The target is a laminin G domain-containing protein from Pancrustacea.

Target sequence: MMSNAMATVRLSKLLLLGLLLYQLGPGCSGFVLDGSQNSFAQFRKWYTGLNGSLELEFKTEQPNGLVLYTDDGGTFDFFELKLVEGALRLRYNLGGGAQIITVGRDLHDGHWHKVQVMRNDEHTTLTVDGVSQSRSSRGKEFLFGKFATNSDVFVGGMPNWYNTKLALLALPSVIFEPRFRGSVRNLVYSDQPGVSPRRQEMRQPRDIKVSV

Starting minibinder sequence: MIKEVEKILKEDKDFKGAKIIVKDNIISLINKKKDYIFVLRIKFKKKAVQMQAFVKYKDKIKDFDKLIDNPSVEEVKKIIDIWKKLMKEFIKKN

Modelled complex:
């Protein structure tokens, strides 16, 4: 039996193992939010200037819930992703007036849904399971991650101290939105064009369960 | 224009008892009633006015947003009046 045949088998097994490890990644990261007022996950600011992307997956049986939120420190501009009667709605104001993008229906079906938000200059695209809608915004005054006053990215809710801050400053509608009840996984940012998307690690978690 | 719009809001009978705050070229009106909350925020920019509002009634929220290039005080008042009407319709329907 030729030693080349044994080397070929070992190489194929190593390639298969490499493909398996690549597909699994450094741990599939997900978490479960119970929908209470204290339920949230917090991630670093999304530093997308004019171009970048944000992705996550969610699974829920509730038709309403705040999925993701970030703002300018509670002053005026915001970026709000929420489930409204089973449709995913992105409502945002980046200095040029608020825009609303709504995609999907019956997304509270207990199955995983993939969400992608892409910014390309003044254009924002919301994609859910491959179905997309886009809007343009005239302003570029709110640049994610650029200003020290901009908030972190909140998922499912927000910490009580931030909720209190918002209530004292302006009483924005987000503080009244129902909190997300369900599972979220694979939160990934791309901060700039040409930079590989990076999975985000949770900061200061509360009232959540980590799942794999 | 800020002072003129602030006066319009203070004299509006539908906003009697509302809290009005003017800071950093933003007027914020917070109208808390027993059954609903209405919030209006107006940001005055060099050549535009951004208007945001919402009404919360029971478990439901309706948002309002408008950008107006170089508006008159009357145009701003017209939007306020339209949003008051839409808020009342939202409450009646729900």

All structures here, and all gains, losses and neutral effects, are computed rather than measured.

## Mutant 1: L9I

As a result of L9I, predicted affinity toward the target is neither gained nor lost. Binder position 9 lies in the first helix, where neither leucine nor its isomer isoleucine keeps any contact with the target. The starting design remains the baseline, the best design so far and the parent of the next mutant.

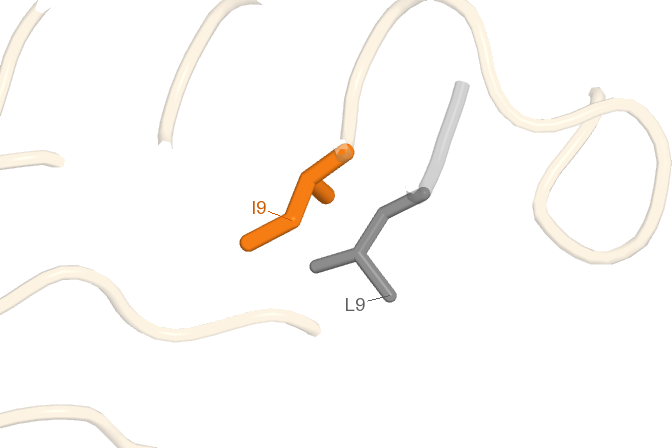
L9I, with the old side chain gray and the new one orange; target residues, blue in close-ups, are too distant to appear here. In every panel, a dashed line is a polar contact in that particular model; a bond that most other predictions lack is treated as absent in the text.

## Mutant 2: D69E

With D69E, modelled binding stays about level with the baseline. Asp69, on the binder's fifth strand, forms a salt bridge with target Arg138, whereas the longer Glu69 only grazes it. Binder Gln50 also loses its hydrogen bond to target Asn93. Neither interaction seems decisive here, and the mutation is not kept.

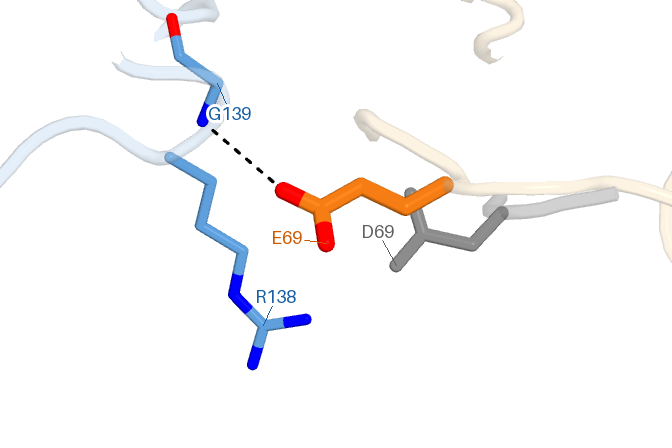
D69E beside target Arg138 and Gly139.

## Mutant 3: K45E

What K45E produces is tighter predicted binding. Lys45, in a binder loop, hydrogen-bonds to the backbone of target Gly95 and forms a salt bridge with target Glu141, while Glu45 makes no lasting contact. Since interactions are only lost, the contacts do not explain the gain. K45E joins the baseline.

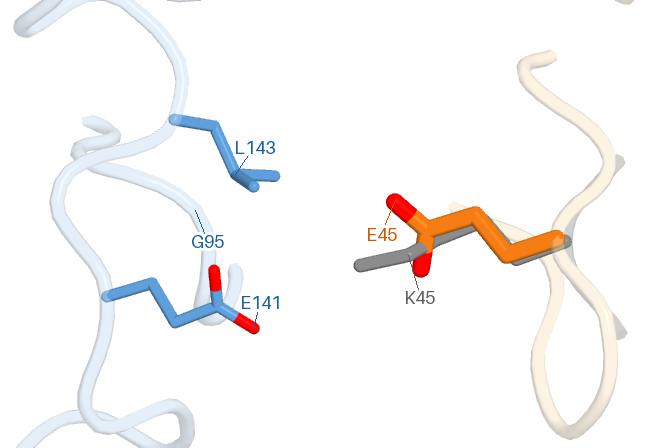
K45E with target Gly95, Glu141 and Leu143.

## Mutant 4: K56E

K56E, on the binder's fourth strand, greatly weakens predicted binding. Lys56 rests against target Phe176. Glu56 instead forms salt bridges with target Arg89 and Arg91, and the binder docks differently. The reversed charge may draw the binder toward these arginines at the expense of its original fit, so new salt bridges need not mean a better interface. Lys56 stays.

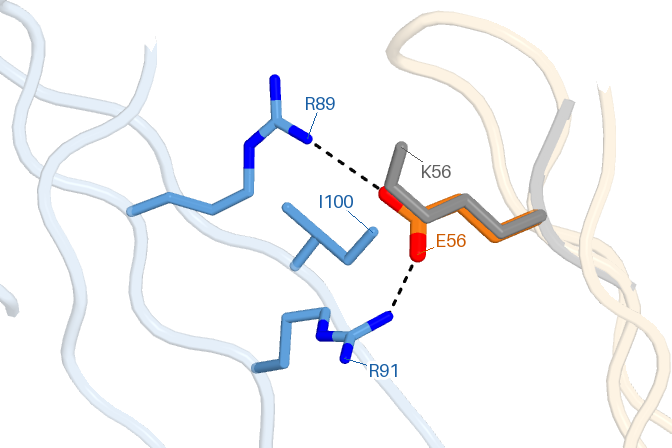
K56E with target Arg89, Arg91 and Ile100, the old binder superimposed on the new pose.

## Mutant 5: I26Y and D69Y

As a result of I26Y and D69Y together, much of the computed affinity is lost. On the binder's second strand, Ile26 touches target Phe76, but Tyr26 finds no stable partner. Binder Tyr69 only brushes target Arg138 where aspartate made a salt bridge, and binder Leu67 loses its contact with that arginine too. The bulky rings may fit poorly, though their effects cannot be separated. Both are discarded.

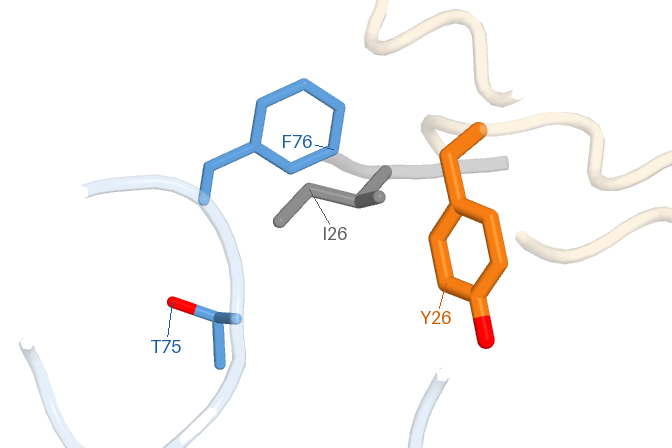
I26Y with target Thr75 and Phe76.

## Mutant 6: I37M

With I37M, predicted binding is essentially unchanged from the baseline. Ile37, on the binder's third strand, lies against target Phe176. Methionine preserves that contact and also reaches target Leu171. Another sizeable hydrophobic side chain seems acceptable here, but the extra reach brings no clear benefit, and Ile37 is retained.

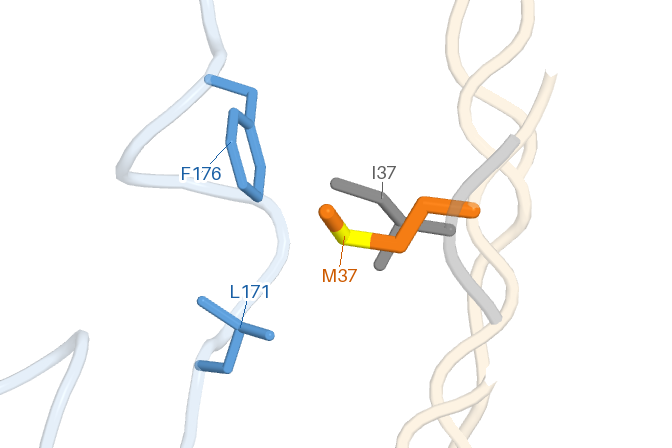
I37M with target Leu171 and Phe176.

## Mutant 7: L86E

What L86E produces in the model is practically unaltered binding. Position 86 is in the binder's second helix, and neither leucine nor glutamate engages the target steadily, which probably explains why such a sharp change in chemistry matters so little. The baseline stands.

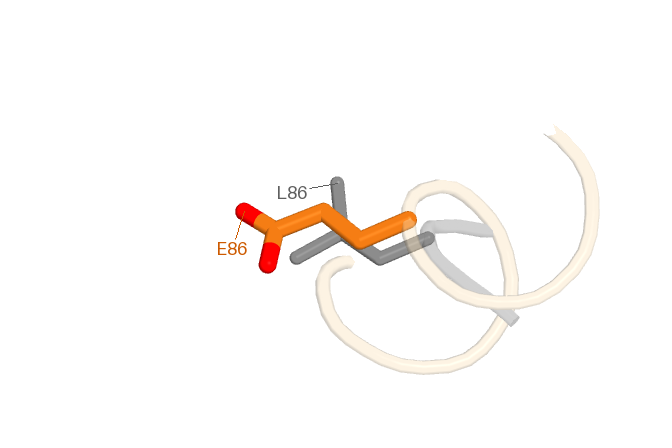
L86E, with no target residue near enough to show.

## Mutant 8: Q52E

Q52E, on the binder's fourth strand, leaves predicted binding about as it is. Gln52 touches target Phe76. Glu52 does too, and adds contacts with target Phe78 and Ala98 and a hydrogen bond to target Asn93. The cost of taking a charged group out of water may offset these additions. The mutation is not carried forward.

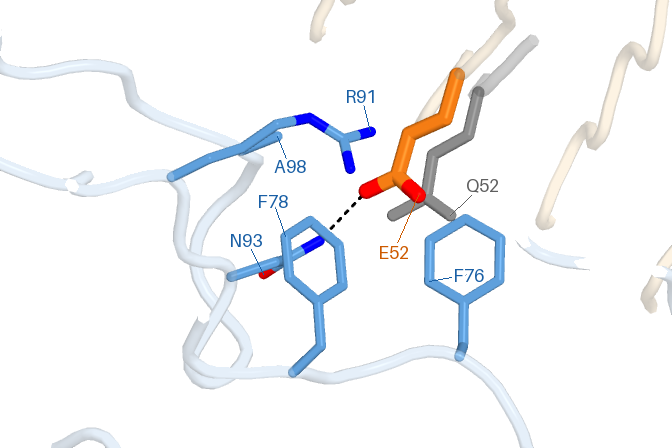
Q52E among target Phe76, Phe78, Arg91, Asn93 and Ala98.

## Mutant 9: K43D

As a result of K43D, predicted affinity falls steeply. On the binder's third strand, Lys43 and Asp43 both touch target Phe76, but the binder shifts. Its Ile30 and Val39 leave target Leu171, and its Arg41 trades contact with target Ala170 for hydrogen bonds to the backbone of target Gly74 and Leu169. Lysine offers an aromatic ring a long hydrocarbon stem and a positive tip, whereas short, negative aspartate is probably a poor partner. The mutant is dropped.

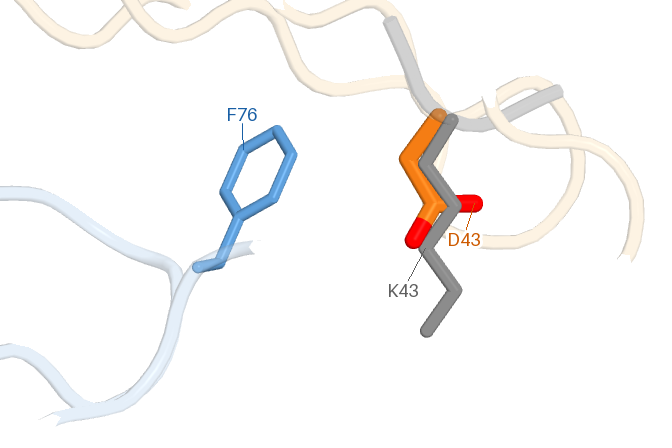
K43D with target Phe76, the old binder superimposed on the new pose.

## Mutant 10: F54N

With F54N, modelled binding deteriorates relative to the baseline. Phe54, on the binder's fourth strand, spans target Pro172, Ser173 and Phe176, while Asn54 reaches only Ser173. Binder Ile30 and Val39 also move from target Leu171 to Ala170 and Pro172, respectively. A small polar amide seems unable to cover this largely hydrophobic patch as the ring does. Phe54 is kept.

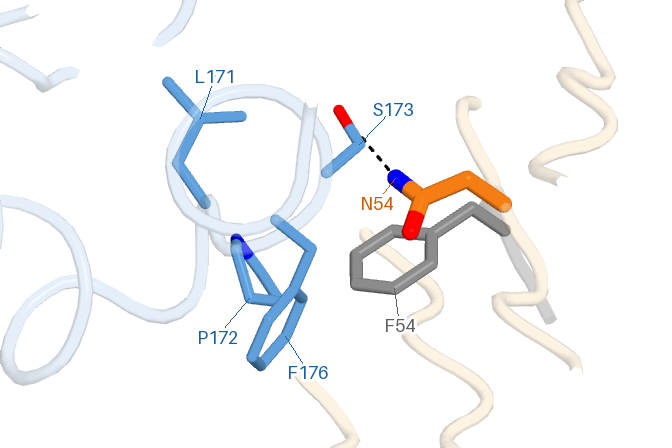
F54N with target Leu171, Pro172, Ser173 and Phe176.

## Mutant 11: K43F

What K43F produces is stronger computed binding. Binder Lys43 touches target Phe76, and Phe43 lies against both that residue and its neighbor Thr75. The binder shifts, and its Arg41 gains hydrogen bonds to the backbone of target Gly74 and Ala170 while moving its packing from Ala170 to Pro172.

Binder Ile30 and Val39 leave target Leu171, just as with K43D, so that loss alone cannot explain either outcome. The likelier difference is that an aromatic ring suits the surface around target Phe76 much better than a carboxylate does. The baseline now carries K45E and K43F.

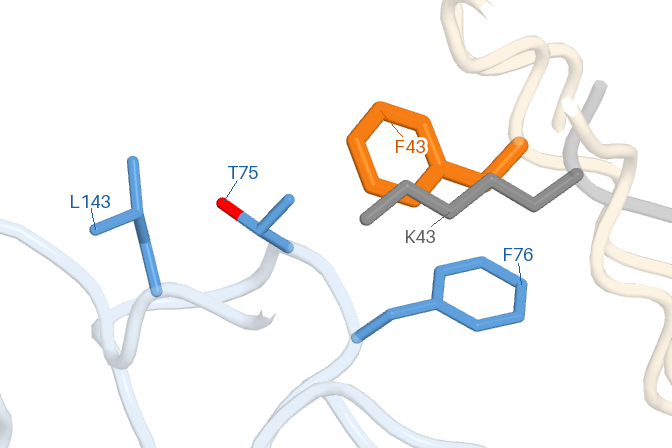
K43F with target Thr75, Phe76 and Leu143.

## Mutant 12: I37Q

I37Q in the binder sharply weakens predicted binding. Ile37 sits against target Phe176, but with glutamine the binder cannot be placed reliably, so its new contacts are unknown. Because methionine is tolerated here in an earlier baseline and is similar in size, glutamine's polarity is the probable problem. The baseline is unchanged.

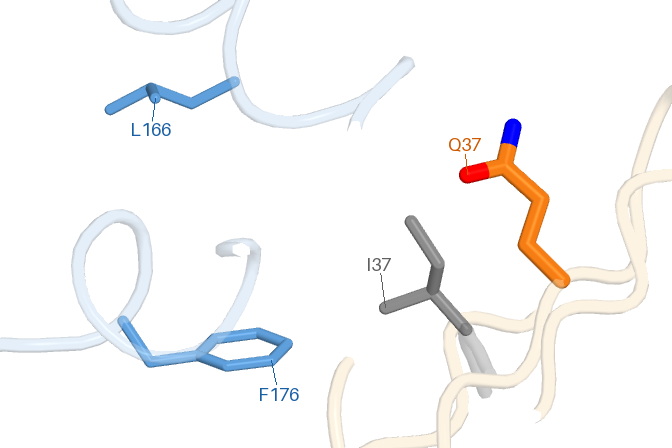
I37Q with target Leu166 and Phe176.

## Mutant 13: R41M

As a result of R41M, a large part of the expected affinity is lost. Arg41, on the binder's third strand, hydrogen-bonds to the backbone of target Gly74, Thr75 and Ala170 and lies against Phe76 and Pro172. The mutant yields no dependable model of the complex. Methionine is long enough to pack but cannot donate hydrogen bonds to backbone carbonyls, which suggests that the positive, polar tip matters. R41M is set aside.

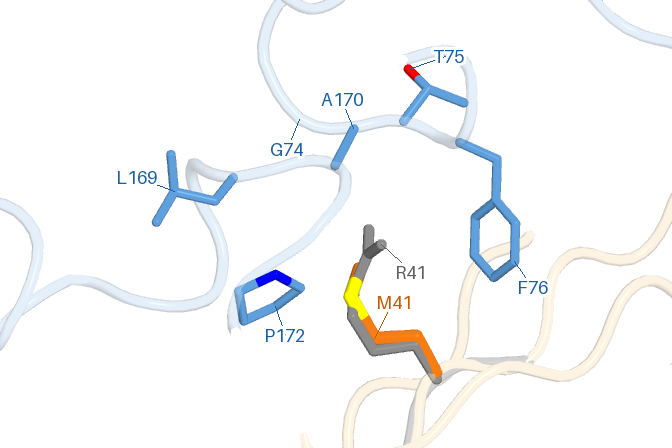
R41M overlaid on the earlier design's pose, with target Gly74, Thr75, Phe76, Leu169, Ala170 and Pro172.

## Mutant 14: D63N

With D63N, predicted binding drops far below the baseline. Asp63, on the binder's fifth strand, sits against target Arg91 and forms a salt bridge with it. With Asn63, the binder's placement is uncertain. Asparagine has nearly the same shape without the charge, so the charge pairing is probably what counts. Asp63 stays.

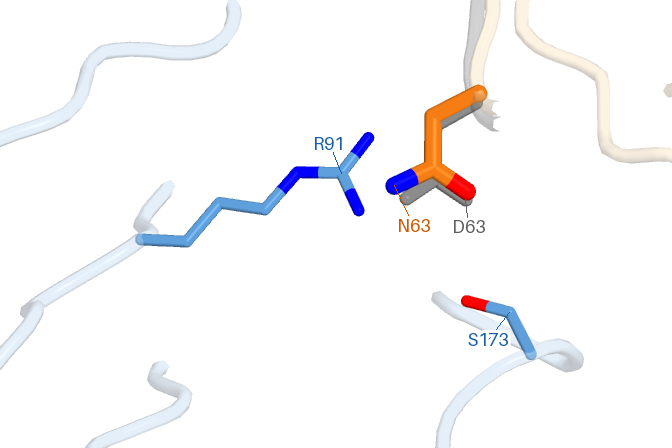
D63N overlaid on the earlier design's pose, with target Arg91 and Ser173.

## Mutant 15: I37N and Q50E

What I37N and Q50E produce together is much weaker modelled binding. In the baseline, binder Ile37 meets target Phe176, while Gln50, on the binder's fourth strand, touches target Phe76 and hydrogen-bonds to target Asn93. No trustworthy arrangement emerges for the mutant. The I37Q result makes polar Asn37 a plausible cause, but Q50E is not tested alone and its share is unknown. Neither is kept.

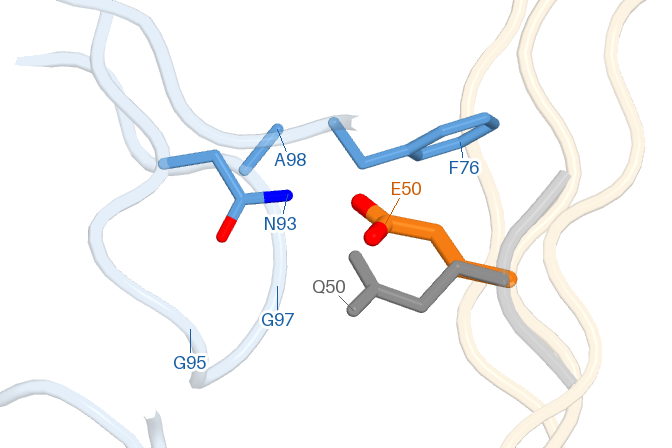
Q50E overlaid on the earlier design's pose, with target Phe76, Asn93, Gly95, Gly97 and Ala98.

## Mutant 16: K32R and R41K

K32R and R41K in the binder strengthen predicted binding. On the second strand, Lys32 hardly reaches target Asn163, whereas Arg32 hydrogen-bonds to both its backbone and its side chain. Binder Lys41 preserves arginine's bonds to the backbone of target Gly74 and Thr75, exchanges the bond to Ala170 for one to Leu169, and still lies against Phe76 and Pro172. Binder Ile26 loses contact with target Phe76.

Unlike methionine, lysine retains a positive hydrogen-bond donor, which may be why it is accepted. The gain could come from either mutation or both, and both enter the baseline.

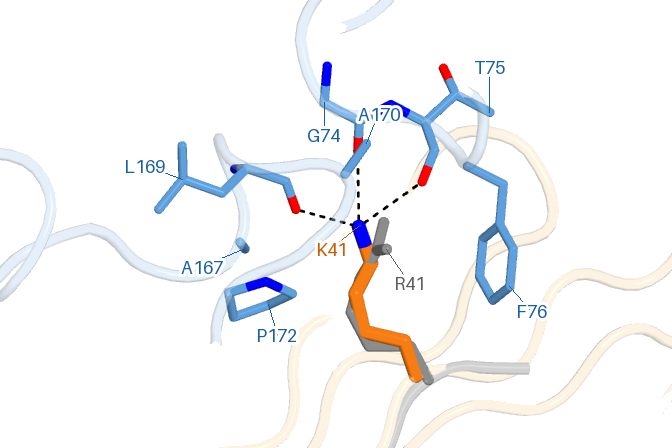
R41K with target Gly74, Thr75, Phe76, Ala167, Leu169, Ala170 and Pro172.

## Mutant 17: I37V and M51H

As a result of I37V and M51H, predicted affinity declines. The binder's shorter Val37 no longer holds isoleucine's contact with target Phe176. On its fourth strand, Met51 skims target Phe76, and His51 has no persistent contact. Binder Phe43 also loses target Thr75, while binder Gln52 gains target Leu171. Poorer coverage of Phe176 is a plausible cause, but the mutations are not isolated. The baseline stays as it is.

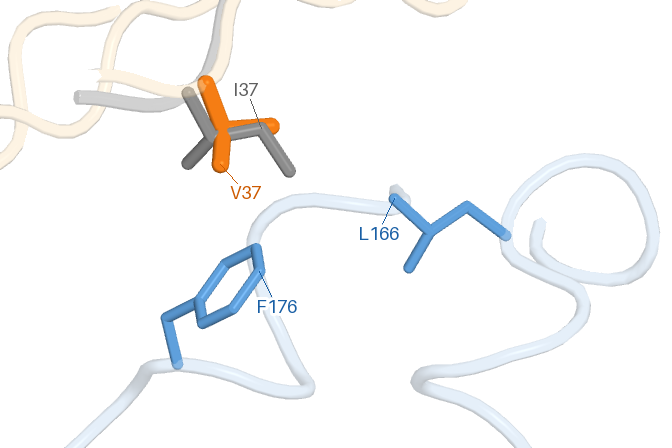
I37V with target Leu166 and Phe176.

## The final design

The best design overall is mutant 16, which carries K32R, R41K, K43F and K45E. It is predicted to bind far better than the starting design, and its interface is modelled with confidence.

Final sequence: MIKEVEKILKEDKDFKGAKIIVKDNIISLINRKKDYIFVLKIFFEKKAVQMQAFVKYKDKIKDFDKLIDNPSVEEVKKIIDIWKKLMKEFIKKN

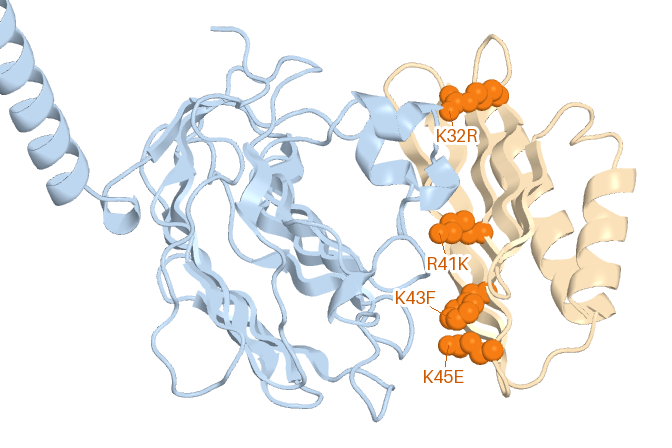
The final complex, with the target pale blue, the binder pale orange and the side chains that differ from the start as orange spheres.

## What the target wants

The predictions favor a binder whose strands cover the target's Phe76 and Phe176 with sizeable, largely nonpolar surfaces. Beside target Thr75 and Phe76, binder position 43 does best with phenylalanine among the residues tried, with binder Gln50 and Gln52 also touching the ring. Around target Phe176, the favored binder residues are an aromatic Phe54, a hydrophobic isoleucine or methionine at 37, and Lys56, alongside the untested Ile61.

The models also favor specific polar anchors: a positive hydrogen-bond donor at binder position 41 for the backbone of target Gly74 and Thr75, and a negative charge at binder position 63 for target Arg91. Binder Arg32, which bonds to target Asn163, is favored in combination with Lys41, and binder Glu45 is favored for reasons the contacts do not reveal.

In the binder, the predictions argue against polar amides at 37 or 54, acidic residues at 43 or 56, removing the charge at 41 or 63, and the pairs I26Y with D69Y and I37V with M51H. Extra contacts alone do not ensure better predicted binding; matching each side chain to the chemistry it faces appears to matter more.